# Side-chain changes in a minibinder against a DUF6314 domain-containing protein

The target is a DUF6314 domain-containing protein.

Target sequence: MSEPWPVPDVLAFLAGRWRTVRCVRDLASGLEGRFEGSTVFDALPEGGLLSRESGAFTWQGVTRPAERTLRYLPGSVPGTADVCFADGRPFHGLDLSSGHHVADHPCAADLYRGEFTVGGPDSFRTVWRVGGPAKDLLLTTDYLRETPDARPTAEASPRSAGSSGPAGP

Starting binder sequence: GALLDFILILDAFQNFRFSEAADLRELAREAREALATGRPSPAEAAFLRRLVEAAEEALAAEGRESVVVSLDPYLGYQPSRERVNR

Predicted starting complex, target first:
Amino acid sequence: MSEPWPVPDVLAFLAGRWRTVRCVRDLASGLEGRFEGSTVFDALPEGGLLSRESGAFTWQGVTRPAERTLRYLPGSVPGTADVCFADGRPFHGLDLSSGHHVADHPCAADLYRGEFTVGGPDSFRTVWRVGGPAKDLLLTTDYLRETPDARPTAEASPRSAGSSGPAGP
Amino acid sequence: GALLDFILILDAFQNFRFSEAADLRELAREAREALATGRPSPAEAAFLRRLVEAAEEALAAEGRESVVVSLDPYLGYQPSRERVNR
Repeated sequence: MSEPWPVPDVLAFLAGRWRTVRCVRDLASGLEGRFEGSTVFDALPEGGLLSRESGAFTWQGVTRPAERTLRYLPGSVPGTADVCFADGRPFHGLDLSSGHHVADHPCAADLYRGEFTVGGPDSFRTVWRVGGPAKDLLLTTDYLRETPDARPTAEASPRSAGSSGPAGP
Repeated sequence: GALLDFILILDAFQNFRFSEAADLRELAREAREALATGRPSPAEAAFLRRLVEAAEEALAAEGRESVVVSLDPYLGYQPSRERVNR
């Protein structure tokens, strides 16, 4: 039985590059679409991360480039984040200290409910349900960390992380 | 139509860009048809009118602009125009 992987420091965990695969299901029709791409979390000068997703989304035989940008700012509780849209308006909080988090965000006539589950040091999943008068969508996204070749310089050796924190499956 | 159906599954985390004149014409056509026959809610109608306006203005720009459609989590669907740097 797999349990969620605790993440005491969300920003440290997210930093880097992630392969991103999303299934989008219209629950009213049963039709599905798929996004494939990557998400990069880069340090912001003032603290936090800039999240940039990019790739291709396919729906009913139409494939187009898709992208998004979010800002992950340090939360008021150490190790948490306040997630914002690119223009800085608030979206939701994020606390993965237990390896799991549920977020809600009203958006005009729709409600977004997100569930984050960390599967290990190199993976997490989000499940978003978007429900409103004109839509009922389920978005399941898998993130798998892409590890660049970390080749040491002549002066340095590779370093292992400590024994605690978000490690393992 | 196909392009509007594609847009309507947009979540708040994604943008779709439309630059080709044929796409812009089809967006405007589909949006006008939805306004005329689709019985949109007031919010949907506002979006569709703005989409028509953005597509037609980008067409008037003759390839110098594209329409970007996003879903603003506070304001709903938001078409905008961006310059194409070619």

All structures and binding outcomes here are computational predictions, and none has been measured.

## 1. F16→D

F16, in the binder's first strand, rests against target F57 and A66. There is reason to expect that F16→D makes binding much weaker. The mutant cannot be placed reliably, probably because a small, charged side chain suits this nonpolar patch poorly. The starting design remains the current lead.

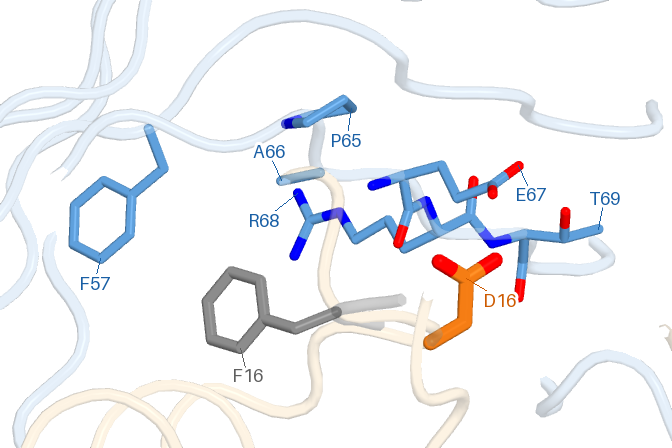
F16→D overlaid on the earlier pose near target F57 and A66, with the old side chain gray, the new one orange and target residues blue. Here and below, any dashes link polar atoms that lie close in one sampled model; the text goes by what most predictions agree on, which may be fewer bonds.

## 2. F6→E and Q14→M

Binder F6, in the first helix, lies against target F57, W59, V62 and R64, while first-strand Q14 grazes a patch including target E53 and R68. The F6→E, Q14→M mutant should bind less avidly than the current lead. Its position is uncertain. Charge beside the target's aromatic rings may be costly, but the two effects cannot be separated.

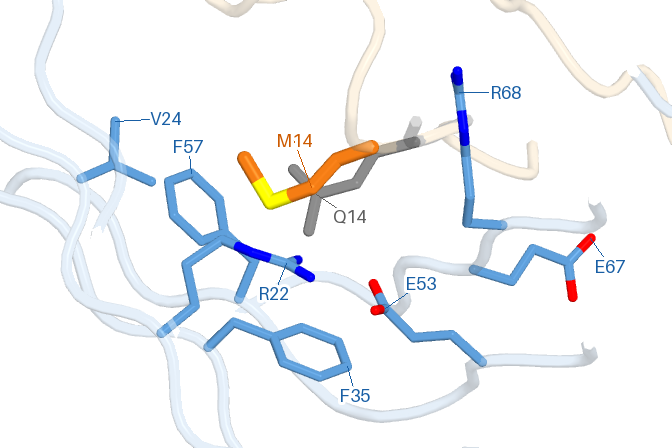
Q14→M near target R22, F35, E53 and R68.

## 3. D72→A and Y74→R

Binder D72, in the second strand, forms a salt bridge with target R89 near the like-charged D87. Binder loop residue Y74 touches R89 and hydrogen-bonds to the target's P90 backbone. The binder bearing D72→A and Y74→R is predicted to stick worse than the current lead. No dependable arrangement emerges; removing an acid while adding a base plausibly sets up repulsion with R89.

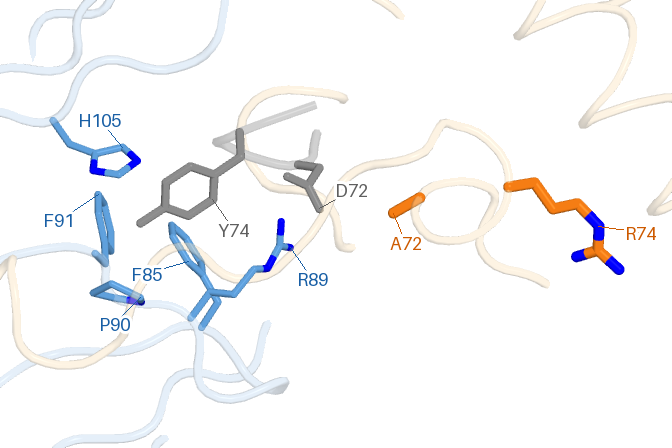
D72→A and Y74→R overlaid on the earlier pose near target F85, R89 and P90.

## 4. Q14→F and Y74→D

Binder Q14 only skims the target's strands, and Y74 leans on target R89. There is reason to expect that Q14→F with Y74→D makes binding neither stronger nor weaker, so neither is kept. F14 meets target R22, F35 and A66, while D74 hardly reaches R89. The binder shifts, gaining a salt bridge to target K135 but losing hydrogen bonds to K135 and Y112. Gains and losses may cancel.

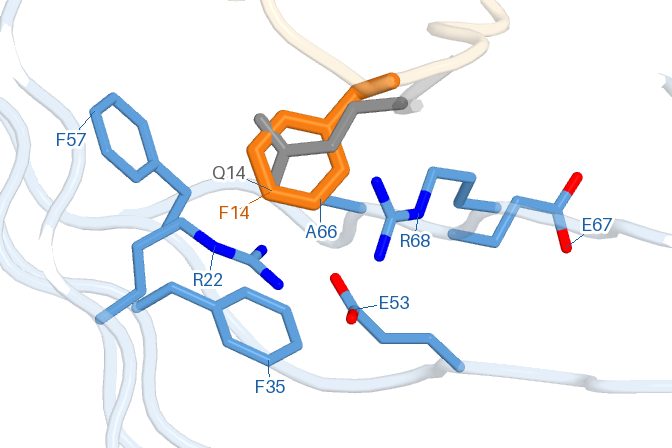
Q14→F among target R22, F35 and A66.

## 5. R17→Q

Binder R17, in the first strand, makes a salt bridge with target E67 and a backbone hydrogen bond to R64. The R17→Q mutant should bind less avidly than the current lead. Its contacts are unresolved, but neutral glutamine cannot supply the charge pairing, a likely cost.

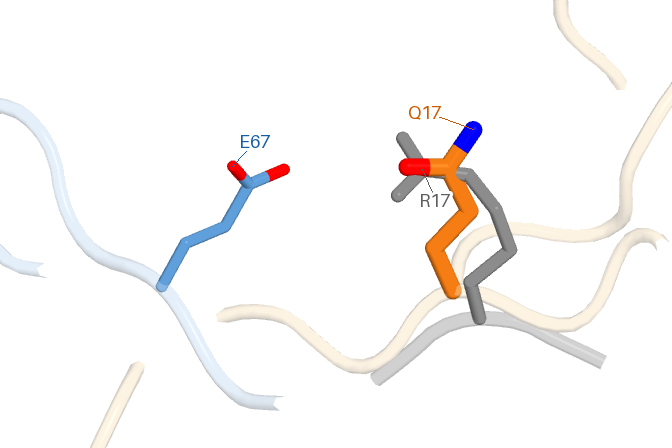
R17→Q beside target E67.

## 6. F6→M

The binder's F6 ring covers target F57, W59, V62 and R64. The binder bearing F6→M is predicted to stick better than the current lead, and replaces it. Methionine keeps those partners and adds target T63, although binder Y77 loses its hydrogen bond to target K135. A flexible nonpolar chain may follow this surface more closely than a rigid ring.

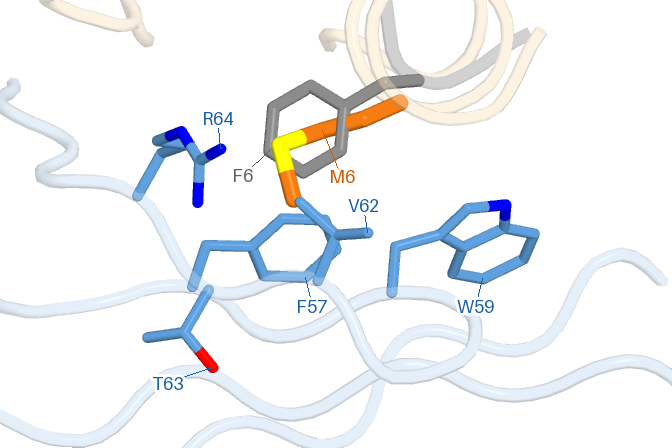
F6→M against target F57, W59, V62, T63 and R64.

## 7. F13→M

In the current lead, first-strand F13 contacts target R68, F91 and Y112. There is reason to expect that F13→M makes binding much weaker. The model finds no convincing placement, so contacts cannot explain the drop. The swap that helps at binder position 6 does not transfer here.

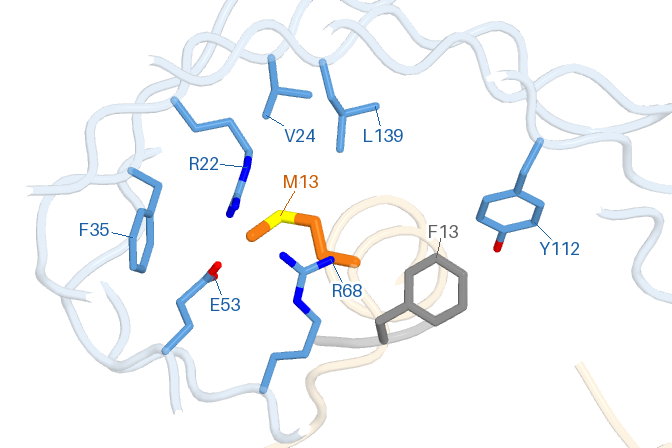
F13→M near target R68, Y112 and L139.

## 8. N15→S

Binder N15, in the first strand, touches target E67 and pairs with it backbone to backbone. The N15→S mutant should bind more avidly than the current lead, and is carried forward. The backbone bond survives; elsewhere, binder Y74 gains a hydrogen bond to target H105, and binder F13 leaves target F91 and Y112. A smaller side chain may ease strand pairing, though the contacts give no clear cause.

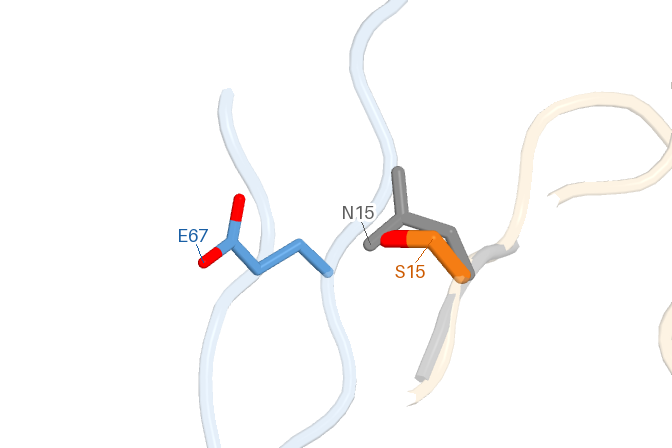
N15→S beside target E67.

## 9. I9→K

Binder I9, in the first helix, sits against target F57 and W59. The binder bearing I9→K is predicted to stick far worse than the current lead. Lysine merely brushes target L137, and the binder's backbone loses hydrogen bonds to target K135, Y112 and P65. In this setting, lysine seems to give up nonpolar packing without finding a partner for its charge.

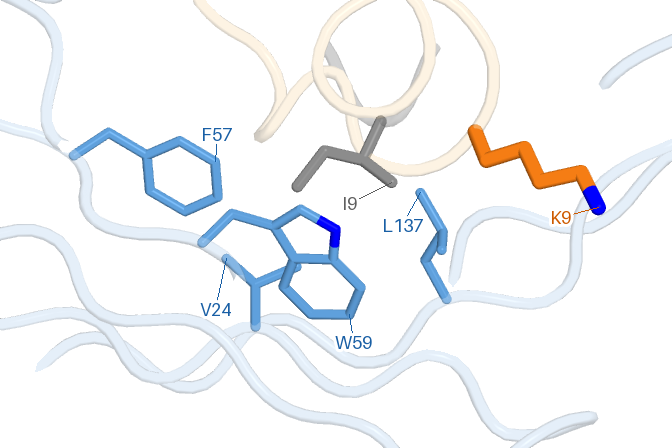
I9→K near target F57, W59 and L137.

## 10. I9→L

Binder I9, still against target F57 and W59, now becomes its isomer. There is reason to expect that I9→L makes binding weaker. Leucine touches the same rings, so the contacts leave this unexplained; its different branching may fit less snugly.

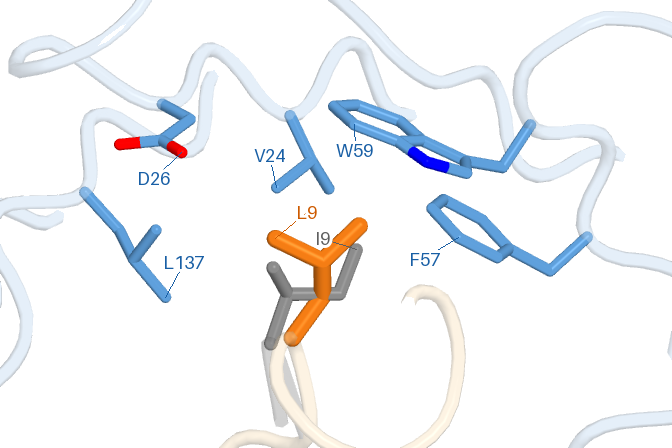
I9→L near target F57 and W59.

## 11. D5→V

Binder D5, in the first helix, has only glancing contact with target W59. The D5→V mutant should bind far less avidly than the current lead. No trustworthy complex is available to show why. Valine may disturb the helix or remove a useful polar group, so light contact does not mean a position is free to vary.

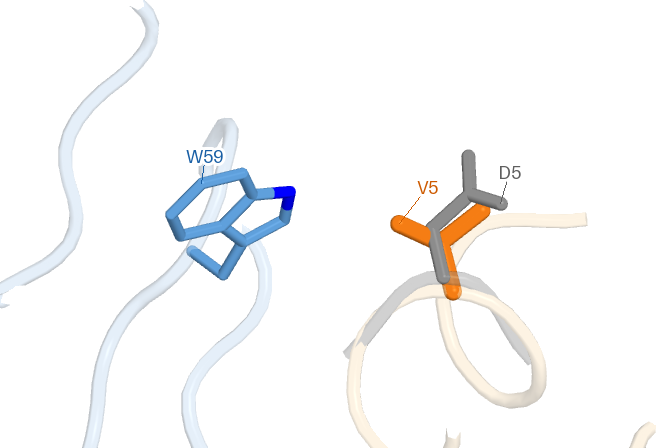
D5→V beside target W59.

## 12. D11→G and F13→Y

Binder loop residue D11 forms a salt bridge with target R68 and touches L139, while binder F13 now rests on target F85. The binder bearing D11→G and F13→Y is predicted to stick worse than the current lead. Y13 reaches target R22, R68, W128 and L139, hydrogen-bonding to R68 and W128, but G11 holds nothing steadily. The lost salt bridge or a looser loop may outweigh the new contacts.

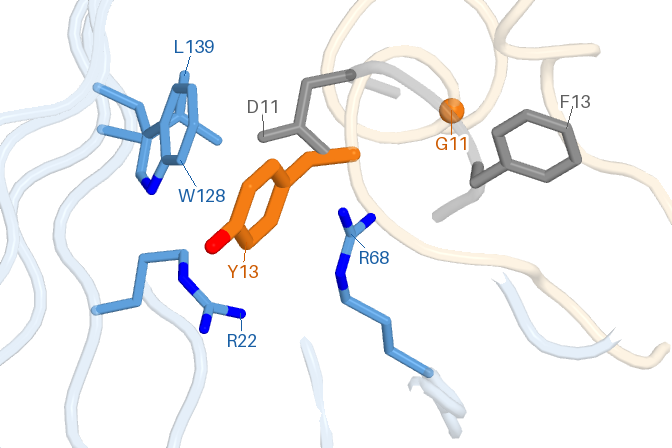
D11→G and F13→Y near target R22, R68, W128 and L139, with the old binder overlaid on the new pose.

## 13. M6→F and F13→Q

Binder M6 spans target F57, W59 and V62 through R64, and binder F13 contacts target F85. There is reason to expect that M6→F with F13→Q makes binding much weaker. F6 misses target T63, Q13 touches target R68 and F85, and hydrogen bonds to target K135, P65 and H105 disappear. Undoing the change from mutant 6 probably contributes, but glutamine's share is unknown.

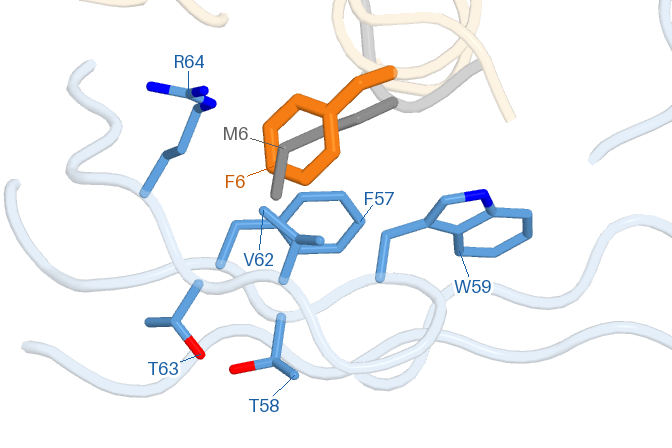
M6→F against target F57, W59, V62, T63 and R64.

## 14. I9→K and F13→D

Binder I9 lies on target F57 and W59, and binder F13 on target F85. The I9→K, F13→D mutant should bind more avidly than the current lead, and both changes are kept. K9 now lies along F57, W59 and L137 and forms a salt bridge with target D26. D13 retains F85 and hydrogen-bonds to the target's A86 backbone, while binder D5 gains a hydrogen bond to W59.

Compare mutant 9, where the same lysine alone is strongly disfavored. Aspartate may seat the binder so that lysine's hydrocarbon stem covers the rings while its tip reaches the acid. F13→D is not tested alone.

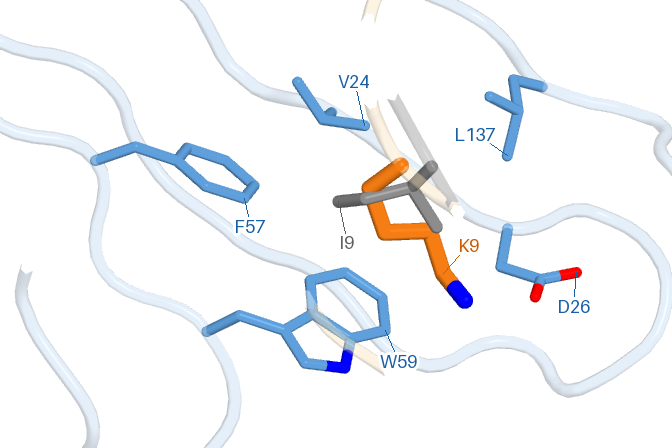
I9→K among target D26, F57, W59 and L137.

## 15. K9→G and D13→Y

Binder K9 engages target D26 and the nearby rings, while D13 bonds to target A86. The binder bearing K9→G and D13→Y is predicted to stick far worse than the current lead. G9 scarcely reaches target L137, and Y13 meets target R68, F85 and F91. Losing both polar links and lysine's packing is a plausible cause, and glycine may also loosen the helix.

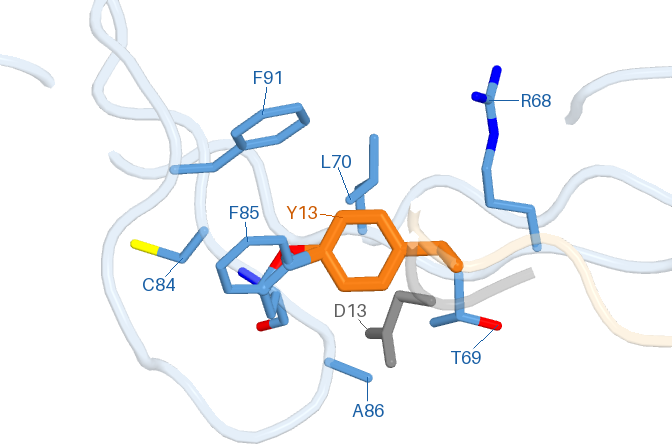
D13→Y near target R68, F85, A86 and F91.

## 16. A12→W

Binder loop residue A12 nestles against target F85 and Y112, its backbone bonded to R68. There is reason to expect that A12→W makes binding much weaker. Tryptophan contacts target D110 and Y112 instead, and binder R17 loses its backbone pairing with target P65. The ring is probably too bulky for alanine's niche.

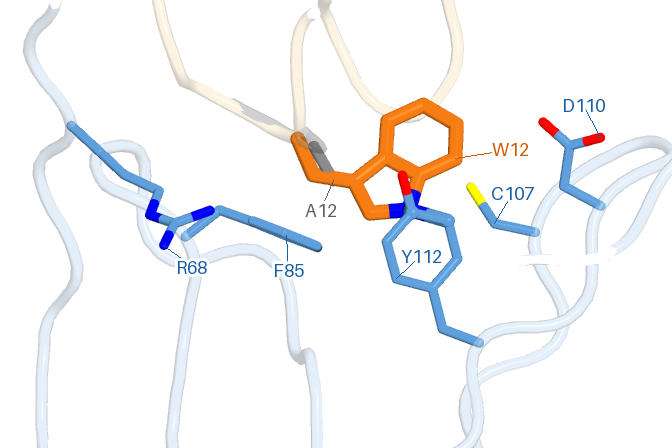
A12→W near target F85, D110 and Y112.

## 17. A2→I and Y74→S

Binder A2, in the first helix, just grazes target V62, while Y74 rests on target R89. The A2→I, Y74→S mutant should bind more avidly than the current lead, and takes its place. I2 settles against V62 and S74 hydrogen-bonds to R89, although binder D5 now sits near the like-charged target D26. Added nonpolar contact, the new bond or both could account for the gain.

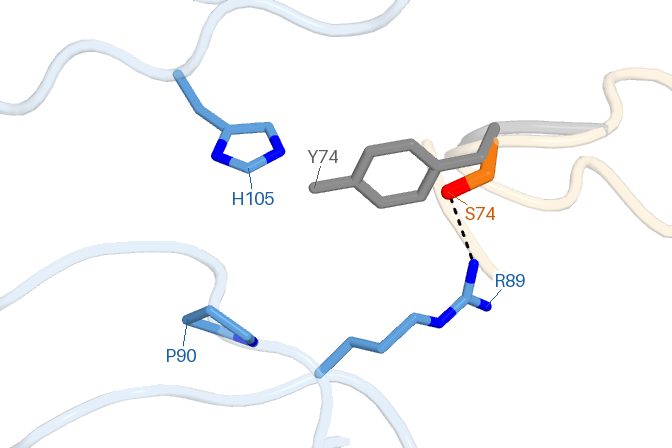
Y74→S near target R89, P90 and H105.

## 18. Q14→G and F16→V

Binder Q14 now hydrogen-bonds to target E53 and touches R68, while F16 covers target F57 and A66. The binder bearing Q14→G and F16→V is predicted to stick far worse than the current lead. G14 only skims target E67 and R68, and V16 meets target R64 instead. Both smaller residues abandon their contacts, and either loss could matter.

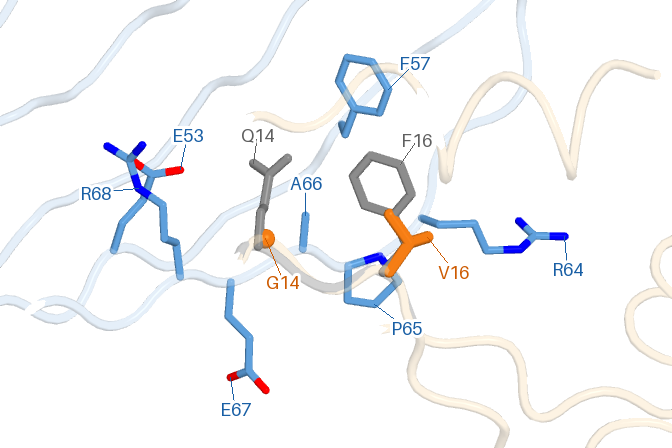
Q14→G and F16→V near target E53, F57, R64, A66 and R68.

## What this target wants from a binder

The best design overall is mutant 17, carrying A2→I, F6→M, I9→K, F13→D, N15→S and Y74→S. It is predicted to bind far better than the start, with a confidently modelled interface.

Final binder sequence: GILLDMILKLDADQSFRFSEAADLRELAREAREALATGRPSPAEAAFLRRLVEAAEEALAAEGRESVVVSLDPSLGYQPSRERVNR

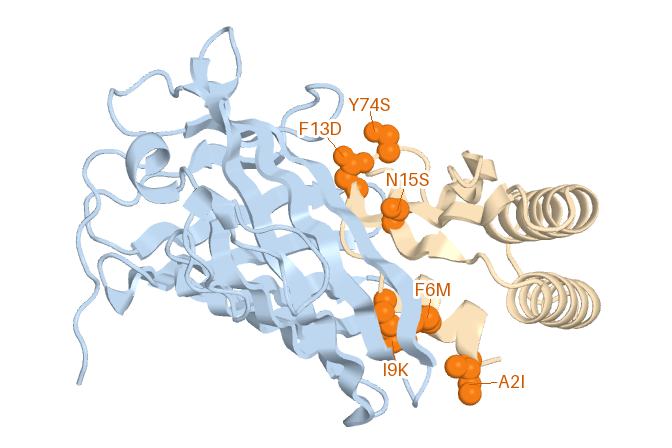
The final complex, with the target pale blue, the binder pale orange and side chains that differ from the start as orange spheres.

The predictions favor a first helix that covers target F57, W59 and V62, with flexible methionine at binder position 6 and aspartate retained at 5. Lysine at 9 adds a salt bridge to target D26, but is favored only alongside aspartate at 13. Isoleucine at 2 is favored together with a small hydrogen-bonding serine at 74, which joins the acidic binder D72 at target R89.

Along the binder's central loop and first strand, the favored pattern is an acid at 11 facing target R68, small residues at 12 and 15, and an aromatic ring at 16. Polar Q14 reaches target E53, while the backbones of S15 and R17 pair with the target's strand.

The predictions argue against bulk at binder position 12, an acid at 16, valine at 5, leucine at 9, methionine at 13, glutamine at 17 and more positive charge near target R89. They also favor judging positions 9 and 13 together, since the side chain that suits one can depend on the other.